The binder covered a surface of a bacterial MazG-related protein where exposed nonpolar side chains lay among many acidic ones. It was a 65-residue minibinder, and it met this surface with two helices and an N-terminal loop.

Target sequence: MNNTEKAFHWIVEILRKCDVPFQVTGGLAARVYGSERPLADIDIDIPEERFEDILPDVQEHITFGPDRFTDENWDLRLLRLNYEGQQIDICGDNMKIRSARTEKWEDCRTNFLASENHDVYGTLVPVITKEDLIDYKRVLDRPVDREDVAAILGRRGS

Starting binder sequence: MRFKTPEERYEWRKKFFERNFDYYKEYRDEMSPEKRQRYEKGFKQMRKVLDDIQREYLAELKAKQ

This is the structural model for those sequences.
């Protein structure tokens, strides 16, 4: 069983201790808005110049980076962690994503100004807005993105 | 704490706010009215955080005297 709640509390405490602004995003944010698919990763965005500020506190848990990460969908800075079996992806705020429809890369800059506070595992944290979450998931349009968008809109659109 | 002084913490937060505001100013005309409203609400929220940090900083300076 993933120790997701424990891992989440662990990383949030570090980010707060180091005074690093952050935004919860990805599948965990989708679950906040009504998605029910199993969570694989904890996804959190930070200002990309702040990775070094948390390294002393997370160093024993690093499995990748901080470094540039590029695949067919994403171009970003990534610090990937494993905390007791739970993967945590800490992403920089100046990302690009590839549109499934146009096959062109688009800016996907984290909008820290538009965060909404939500209760996640008993802790009030800044989360990507529902609208911004849907927007980027529609650009990526992977099967899991479509599943999340459908769940989020179905819950609100019923 | 990564900042050596409360001053450095405040100054970084101020620059972070300004960076996000400059991005908004540069791109606001391309945003929907709803997206602009989300940014503007965020500025008020971020300003409150900055003001709180400033108050903490000033209080710490006074306590040292």
């Amino acid at each position: 069983m993933n120790n997701t709640e424990k891992a989440f509390h662990w990383i949030v405490e570090i980010l707060r201790k180091c005074d690093v602004p952050f935004q919860v995003t990805g599948g965990l944010a989708a679950r906040v808005y009504g998605s029910e698919r199993p969570l694989a990763d904890i996804d959190i965005d930070i200002p990309e110049e702040r990775f070094e500020d948390i390294l002393p506190d997370v160093q024993e848990h690093i499995t990748f980076g901080p470094d540039r990460f590029t695949d067919e969908n994403w171009d970003l800075r990534l610090l990937r962690l494993n905390y007791e079996g739970q993967q945590i992806d800490i992403c920089g705020d100046n990302m690009k994503i590839r549109s499934a429809r146009t096959e062109k890369w688009e800016d996907c800059r984290t909008n820290f100004l538009a965060s909404e506070n939500h209760d996640v595992y008993g802790t009030l944290v800044p989360v990507i807005t529902k609208e911004d979450l849907i927007d980027y998931k529609r650009v990526l349009d992977r099967p899991v993105d479509r599943e999340d968008v459908a769940a989020i809109l179905g819950r609100r659109g019923s | 704490m990564r900042f050596k002084t409360p001053e450095e913490r405040y100054e970084w937060r101020k620059k972070f706010f300004e960076r996000n505001f400059d991005y908004y100013k540069e791109y606001r005309d391309e945003m929907s009215p709803e997206k602009r409203q989300r940014y503007e609400k965020g500025f008020k929220q971020m300003r409150k955080v900055l003001d709180d940090i400033q108050r903490e900083y000033l209080a710490e300076l006074k306590a040292k005297q």

Binder helix 1 ran across the target's Asp19, Pro21 and Pro47 toward the loop bearing Phe112 and Leu113. Helix 2 met the same loop and reached toward the target's Asp132. All structures and binding effects described here were predicted by computer, and none was measured. Each variant was compared with its parent, the best design up to that point.

## R13Q/R19M

In helix 1, Arg13 formed a salt bridge with the target's Asp19 and lay against Pro21, while the binder's Arg19 paired with the target's Glu49 and Asp93. With both replaced, the variant came out behind in the prediction. Gln13 found no stable partner, and Met19 only grazed the target's Glu49 and Arg109. Losing charge pairs on an acidic surface may have been the cost, but neither substitution could be blamed alone.

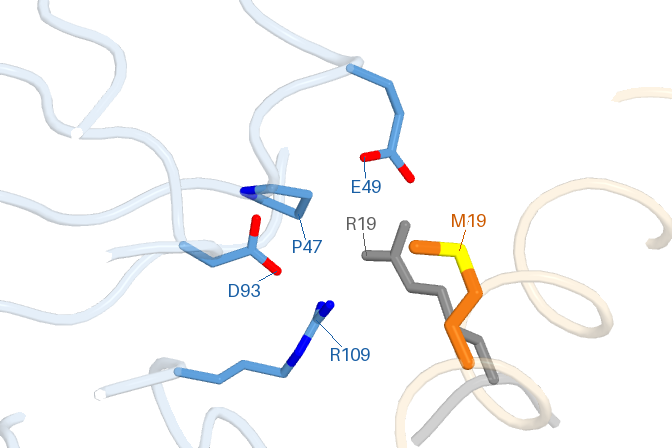
R19M near the target's Glu49, Asp93 and Arg109, with the old side chain gray, the new one orange and target residues blue. Each close-up shows one of several predicted models, with close polar atoms joined by dashes; a bond that most other predictions lack is treated as absent in the text.

## F16A/Y23L

Phe16, midway along helix 1, rested against the target's Pro21, Pro47 and Phe112, and Tyr23 lay on its Arg109. The modelled interaction became far weaker, and the variant could not be placed reliably on the target. Alanine probably left a gap among the three target rings, though Leu23 may have contributed.

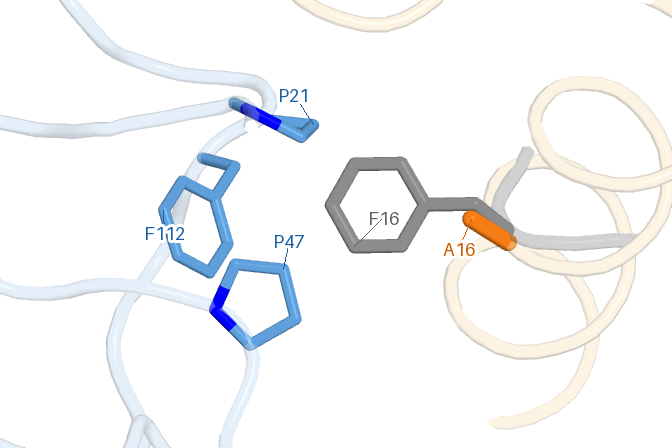
F16A, overlaid on the parent's pose, beside the target's Pro21, Pro47 and Phe112.

## F16S/Q45E

Serine replaced Phe16 at the same nonpolar patch, and glutamate replaced Gln45 of helix 2, which only brushed the target's Ser115 and Asn117. This variant fell far behind in the prediction, with no dependable binding mode. The two variants that shrank Phe16 had fared alike, suggesting that the patch needed a large hydrophobic partner.

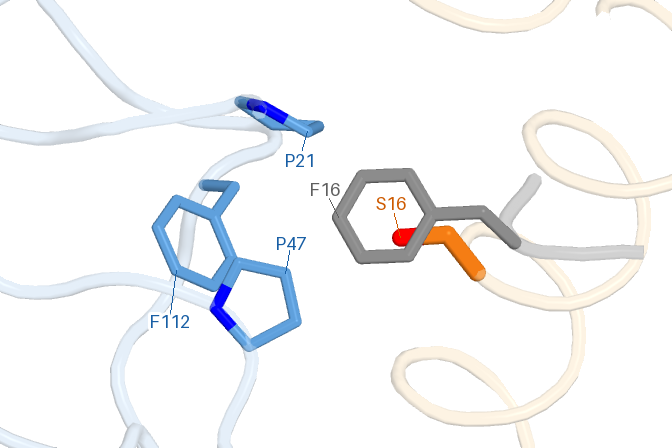
F16S with the target's Pro21, Pro47 and Phe112.

## W12H/G42W

Trp12 of helix 1 covered the target's Pro21, Pro47 and Arg50. Gly42 of helix 2 made a backbone hydrogen bond to the target's Leu113. Changing both made the modelled interaction much weaker and left the binder's position uncertain. Histidine offers less nonpolar surface than tryptophan, and a bulky ring at 42 could have obstructed the close backbone approach. Either might explain the result.

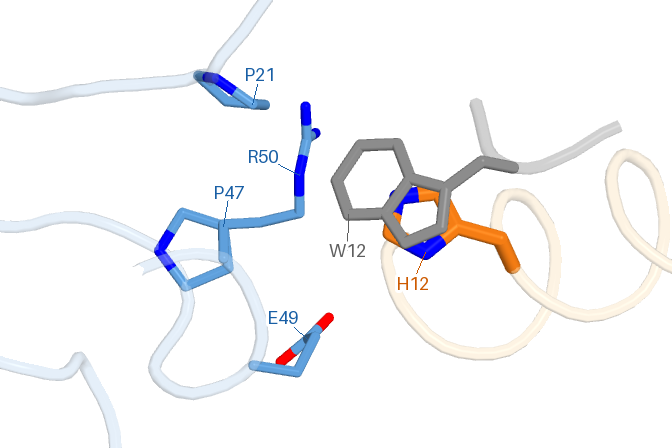
W12H with the target's Pro21, Pro47, Glu49 and Arg50.

## R13K/K35R

These substitutions kept the positive charge at Arg13, the partner of the target's Asp19 and Pro21, and at Lys35 of helix 2, which skimmed its Asp132. The prediction was essentially unchanged. Lys13 retained the salt bridge but left Pro21, and Arg35 only just reached the target's Asp135. Gains and losses elsewhere may have balanced, and the parent was kept.

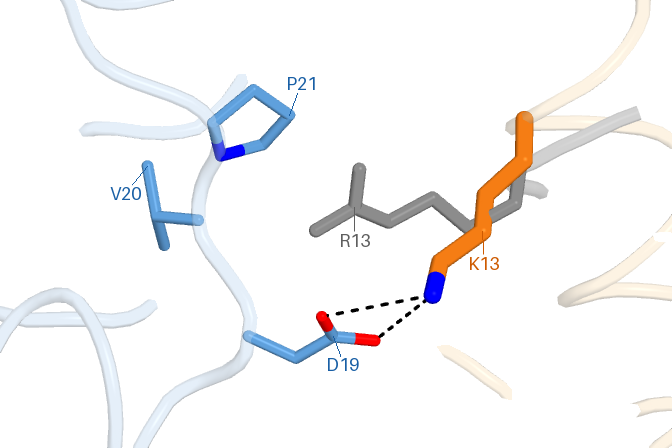
R13K beside the target's Asp19, Val20 and Pro21.

## R9H/N20Y

In helix 1, Arg9 formed a salt bridge with the target's Asp19, and Asn20 touched its Leu113. The modelled interaction got weaker. Tyr20 nevertheless hydrogen-bonded to the target's Asp93 and Thr110 backbone and lay against Arg109, Phe112 and Leu113, while His9 scarcely reached Asp19. The lost charge pair or a poor fit of the larger ring may have outweighed the added contacts.

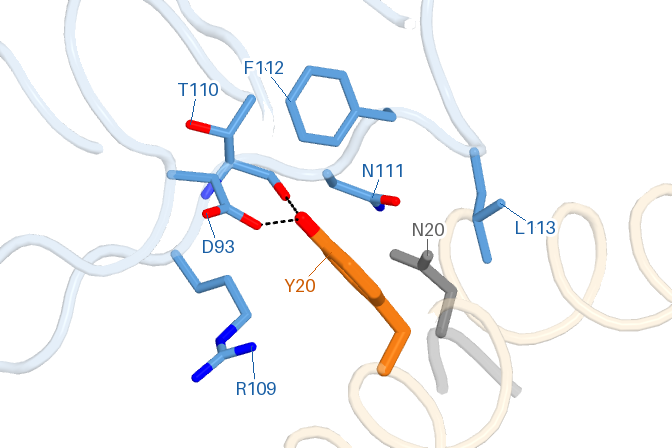
N20Y among the target's Asp93, Arg109, Thr110, Phe112 and Leu113.

## K35Y/R38F

Aromatic rings replaced two basic residues of helix 2: Lys35, near the target's Asp132, and Arg38, which paired with that aspartate and touched Thr129. The variant came out far behind in the prediction and had no trustworthy placement. Removing both positive charges probably left this acidic region without a suitable partner.

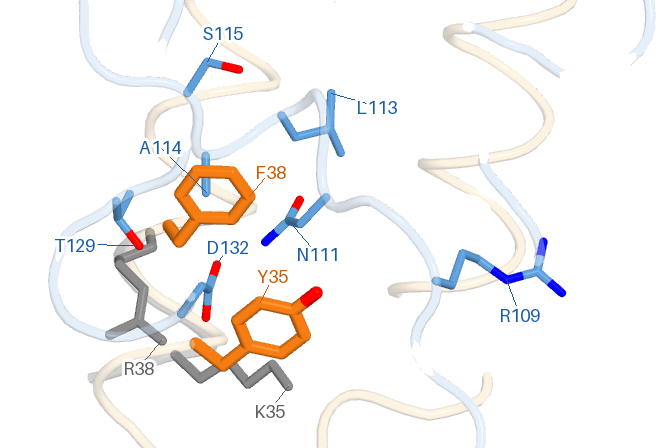
K35Y/R38F, overlaid on the parent's pose, near the target's Leu113, Thr129 and Asp132.

## R2L/Q45N

Arg2, in the N-terminal loop, hydrogen-bonded to the backbone of the target's Asp53 and paired with Asp57, while Gln45 lay at the interface's edge. The variant drew level with the parent in the prediction and was not retained. Leu2 touched the target's Cys18 and bonded to Asp53 through its own backbone, and Asn45 stayed marginal. The binder's Arg9 salt bridge and Gly42 hydrogen bond also disappeared, so neither seemed indispensable.

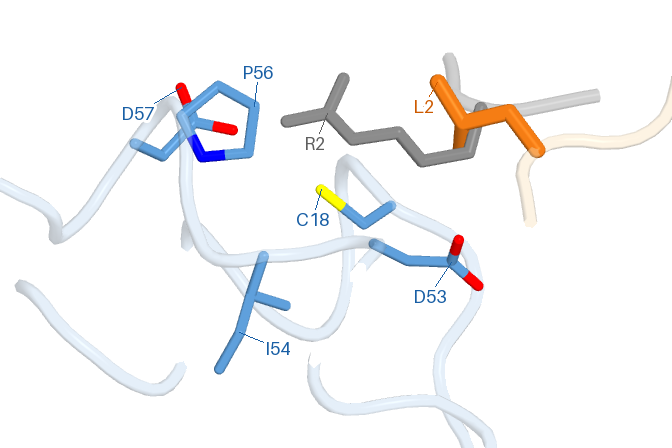
R2L near the target's Cys18, Asp53 and Asp57.

## F16Y

A lone substitution added a hydroxyl to Phe16, the ring facing the target's Pro21, Pro47 and Phe112. The result was a weaker modelled interaction. Tyr16 touched the same residues, and although the binder's Gly42 lost its hydrogen bond, the contacts gave no clear explanation. Burying a polar group in this nonpolar patch may have been costly.

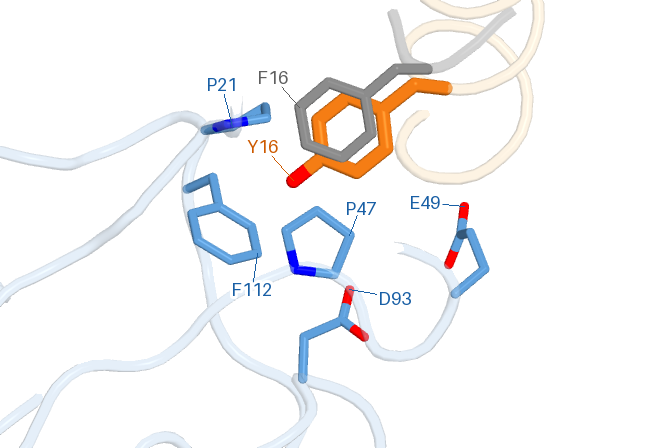
F16Y with the target's Pro21, Pro47, Glu49, Asp93 and Phe112.

## Y39M

Tyr39 of helix 2 leaned on the target's Asn111 and Leu113. With methionine there, the variant came out ahead in the prediction. Met39 kept both contacts and also reached the target's Ala114, perhaps because a flexible chain followed the loop better than a rigid ring. This variant became the parent.

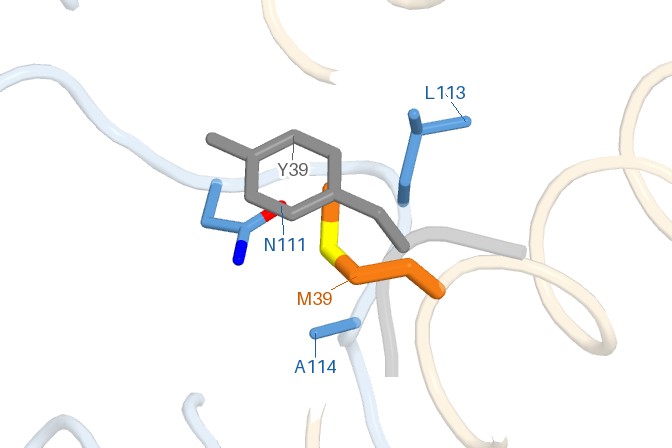
Y39M against the target's Asn111, Leu113 and Ala114.

## R13W/F43A

Arg13 still paired with the target's Asp19 and touched Pro21, and Phe43 of helix 2 rested on its Leu113. Replacing both strengthened the modelled interaction. Trp13 lay against Asp19 and Pro21 and hydrogen-bonded to the aspartate, whereas Ala43 made only faint contact with Leu113. An indole can cover a proline while donating a hydrogen bond, which plausibly suited this spot, but its effect was not isolated. Both substitutions were carried forward.

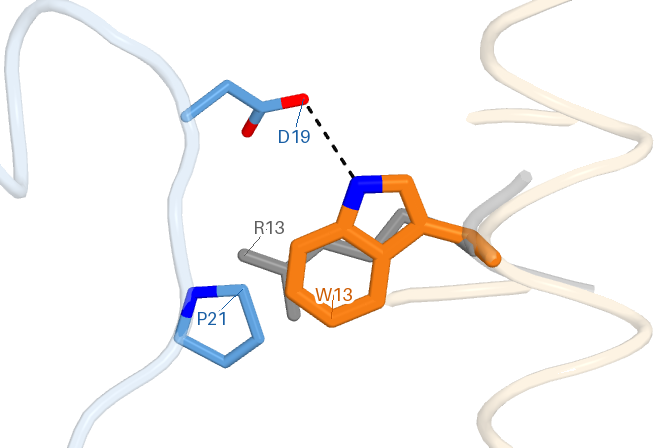
R13W with the target's Asp19 and Pro21.

## F3E/R38N

Phe3, in the N-terminal loop, touched the target's Arg50, and Arg38 now paired with its Glu131. The modelled interaction held steady. Glu3 made no lasting contact, Asn38 hydrogen-bonded to the backbone of the target's Ala114, and the binder's Lys4 gained a salt bridge to the target's Asp53. These new bonds may have offset the losses. The parent stayed.

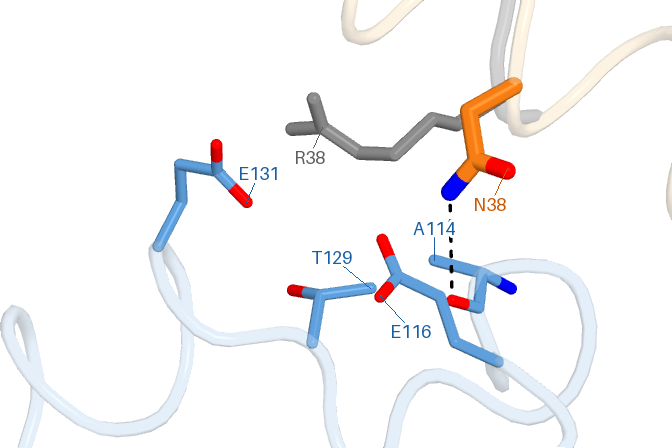
R38N near the target's Ala114, Glu116 and Glu131.

## W13E/K35Q

Trp13 lay over the target's Asp19 and Pro21, and Lys35 formed a salt bridge with its Asp132 in this parent. The double substitution put the variant far behind in the prediction. Glu13 hardly met Asp19, and Gln35 only brushed the target's Glu131 and Asp132. Lost proline coverage, an acid facing an acid and a broken salt bridge could all have contributed.

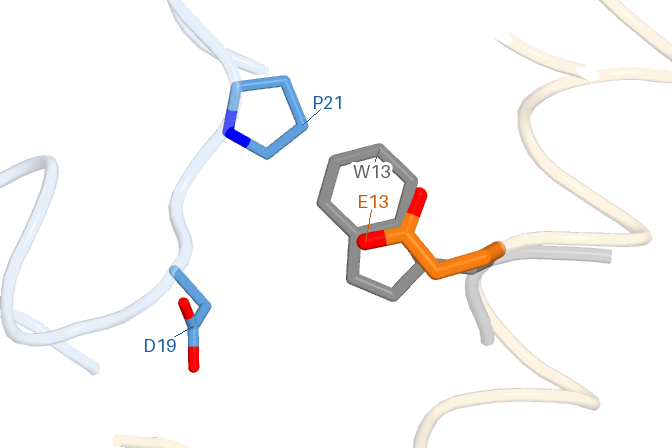
W13E beside the target's Asp19 and Pro21.

## R19E/R38Q

The binder's Arg19 paired with the target's Glu49 and Asp93, and Arg38 with its Glu131. Replacing both made little difference to the prediction, and the parent remained. Gln38 hydrogen-bonded to the target's Glu116, while Glu19 sat near the like-charged Glu49. Tolerance of this charge reversal suggested that the earlier R13Q/R19M loss owed more to position 13.

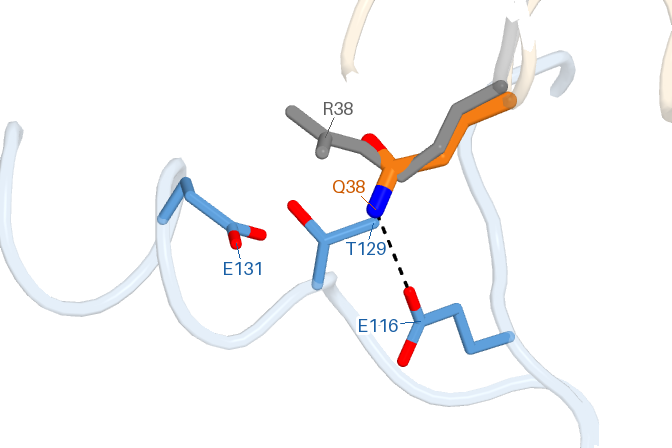
R38Q near the target's Glu116, Thr129 and Glu131.

## W12F/R38E

Trp12 covered the target's Pro21, Pro47, Glu49 and Arg50 and hydrogen-bonded to Glu49, while Arg38 paired with its Glu131. The variant came out about even in the prediction and was set aside. Phe12 kept the packing without the hydrogen bond, suggesting that aromatic coverage mattered more. Glu38 lay near the target's Glu116 and Glu131 with no evident penalty, which the contacts did not explain.

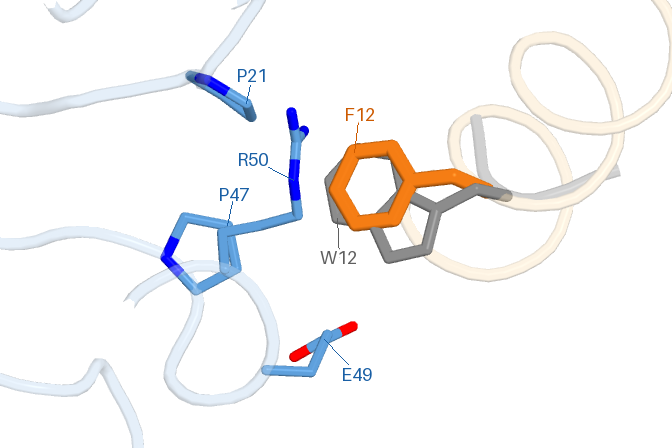
W12F with the target's Pro21, Pro47, Glu49 and Arg50.

## Y23M/K35R

Tyr23 of helix 1 rested on the target's Arg109, and Lys35 paired with its Asp132. With these replaced, the modelled interaction got stronger. Met23 touched the target's Arg109 and Asn111, and Arg35 lay along Glu131 and paired with both Asp132 and Asp135. The binder's Asn20 also gained hydrogen bonds to the target's Asn111 and Phe112, and its Glu26 paired with Arg109.

Arginine's broad charged group probably suited the acidic cluster. However, K35R had brought no gain alongside R13K, so Met23 or the altered parent may have mattered too. Both substitutions entered the new parent.

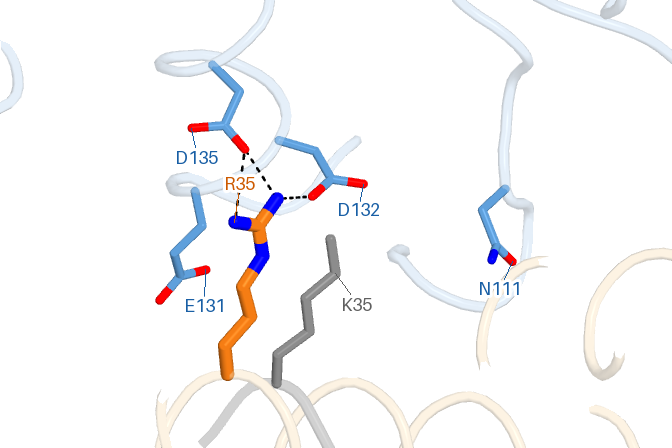
K35R with the target's Glu131, Asp132 and Asp135.

## R38Y

Arg38 now formed salt bridges with the target's Glu116 and Glu131. Tyrosine at this position came out behind in the prediction. It touched and hydrogen-bonded to Glu116 but lost Glu131, and the binder's Arg35 let go of the target's Asp135. Since asparagine, glutamine and glutamate had been tolerated in paired substitutions, the ring's bulk or this parent's arrangement may have mattered more than charge alone.

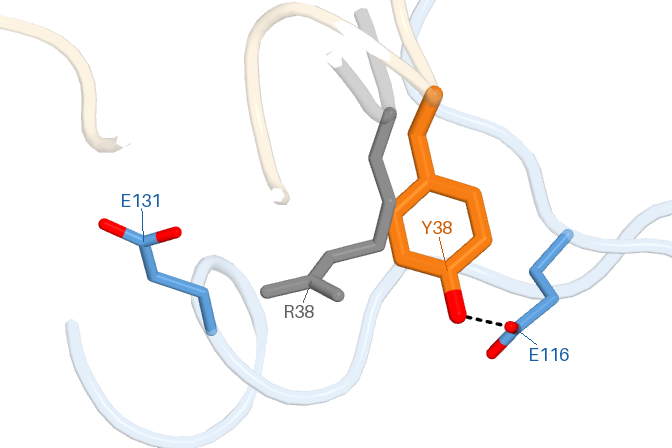
R38Y beside the target's Glu116 and Glu131.

## R9W/N20S

Arg9 paired with the target's Asp19. Asn20 lay against the target's Phe112 and Leu113, hydrogen-bonding to Asn111 and the Phe112 backbone. A much weaker modelled interaction followed their replacement. Trp9 only grazed Asp19, and Ser20 kept the Leu113 contact but lost the hydrogen bonds, while the binder's Phe17 drew away from Leu113. Serine was probably too short to hold the loop, although the change at position 9 may have shared the cost.

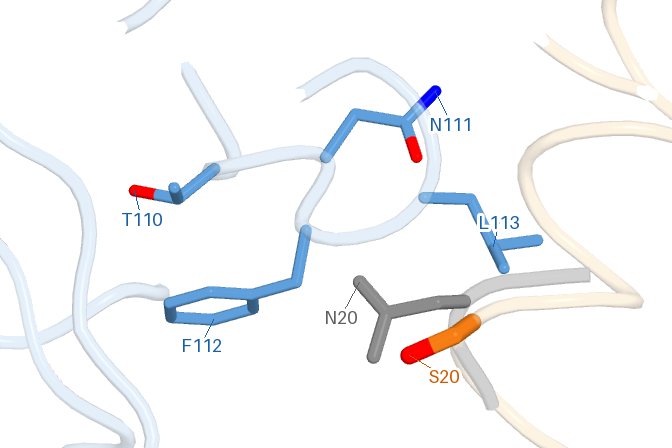
N20S with the target's Thr110, Asn111, Phe112 and Leu113.

## The resulting design

The best design carried R13W/Y23M/K35R/Y39M/F43A. It came out far ahead of the starting binder in the prediction, and its interface was modelled with confidence.

Final binder sequence: MRFKTPEERYEWWKKFFERNFDMYKEYRDEMSPERRQRMEKGAKQMRKVLDDIQREYLAELKAKQ

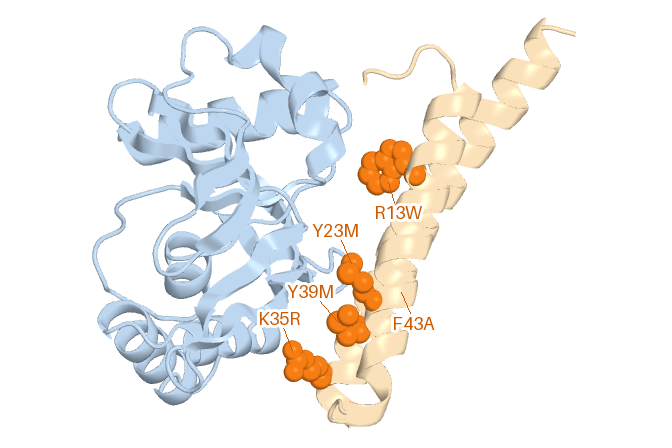
The final complex, with the target pale blue, the binder pale orange and side chains that differ from the start as orange spheres.

The predictions favored an aromatic face on helix 1 over the target's Pro21, Pro47 and Phe112: phenylalanine at binder position 16, tryptophan or phenylalanine at 12, and probably tryptophan at 13, where it also bonded to the target's Asp19. Along the target loop from Arg109 to Ala114, they favored methionine at 39, the only gain traced to a single substitution. The best design also placed methionine at 23 and hydrogen-bonding asparagine at 20, with Phe17, Phe21, Ala43 and Met46 around the target's Leu113.

Among the binder's charges, the predictions supported Arg35 facing the target's Asp132 and Asp135, and less clearly Arg9 facing its Asp19. Positions 2, 3 and 19 were more forgiving, and 38 accepted several polar side chains. They argued against small residues or tyrosine at 16 and aromatic rings at 38. On the less certain evidence of paired substitutions, they also disfavored glutamate or glutamine at 13, histidine at 12, a bulky residue at 42, uncharged residues at 35, and replacing Arg9 and Asn20.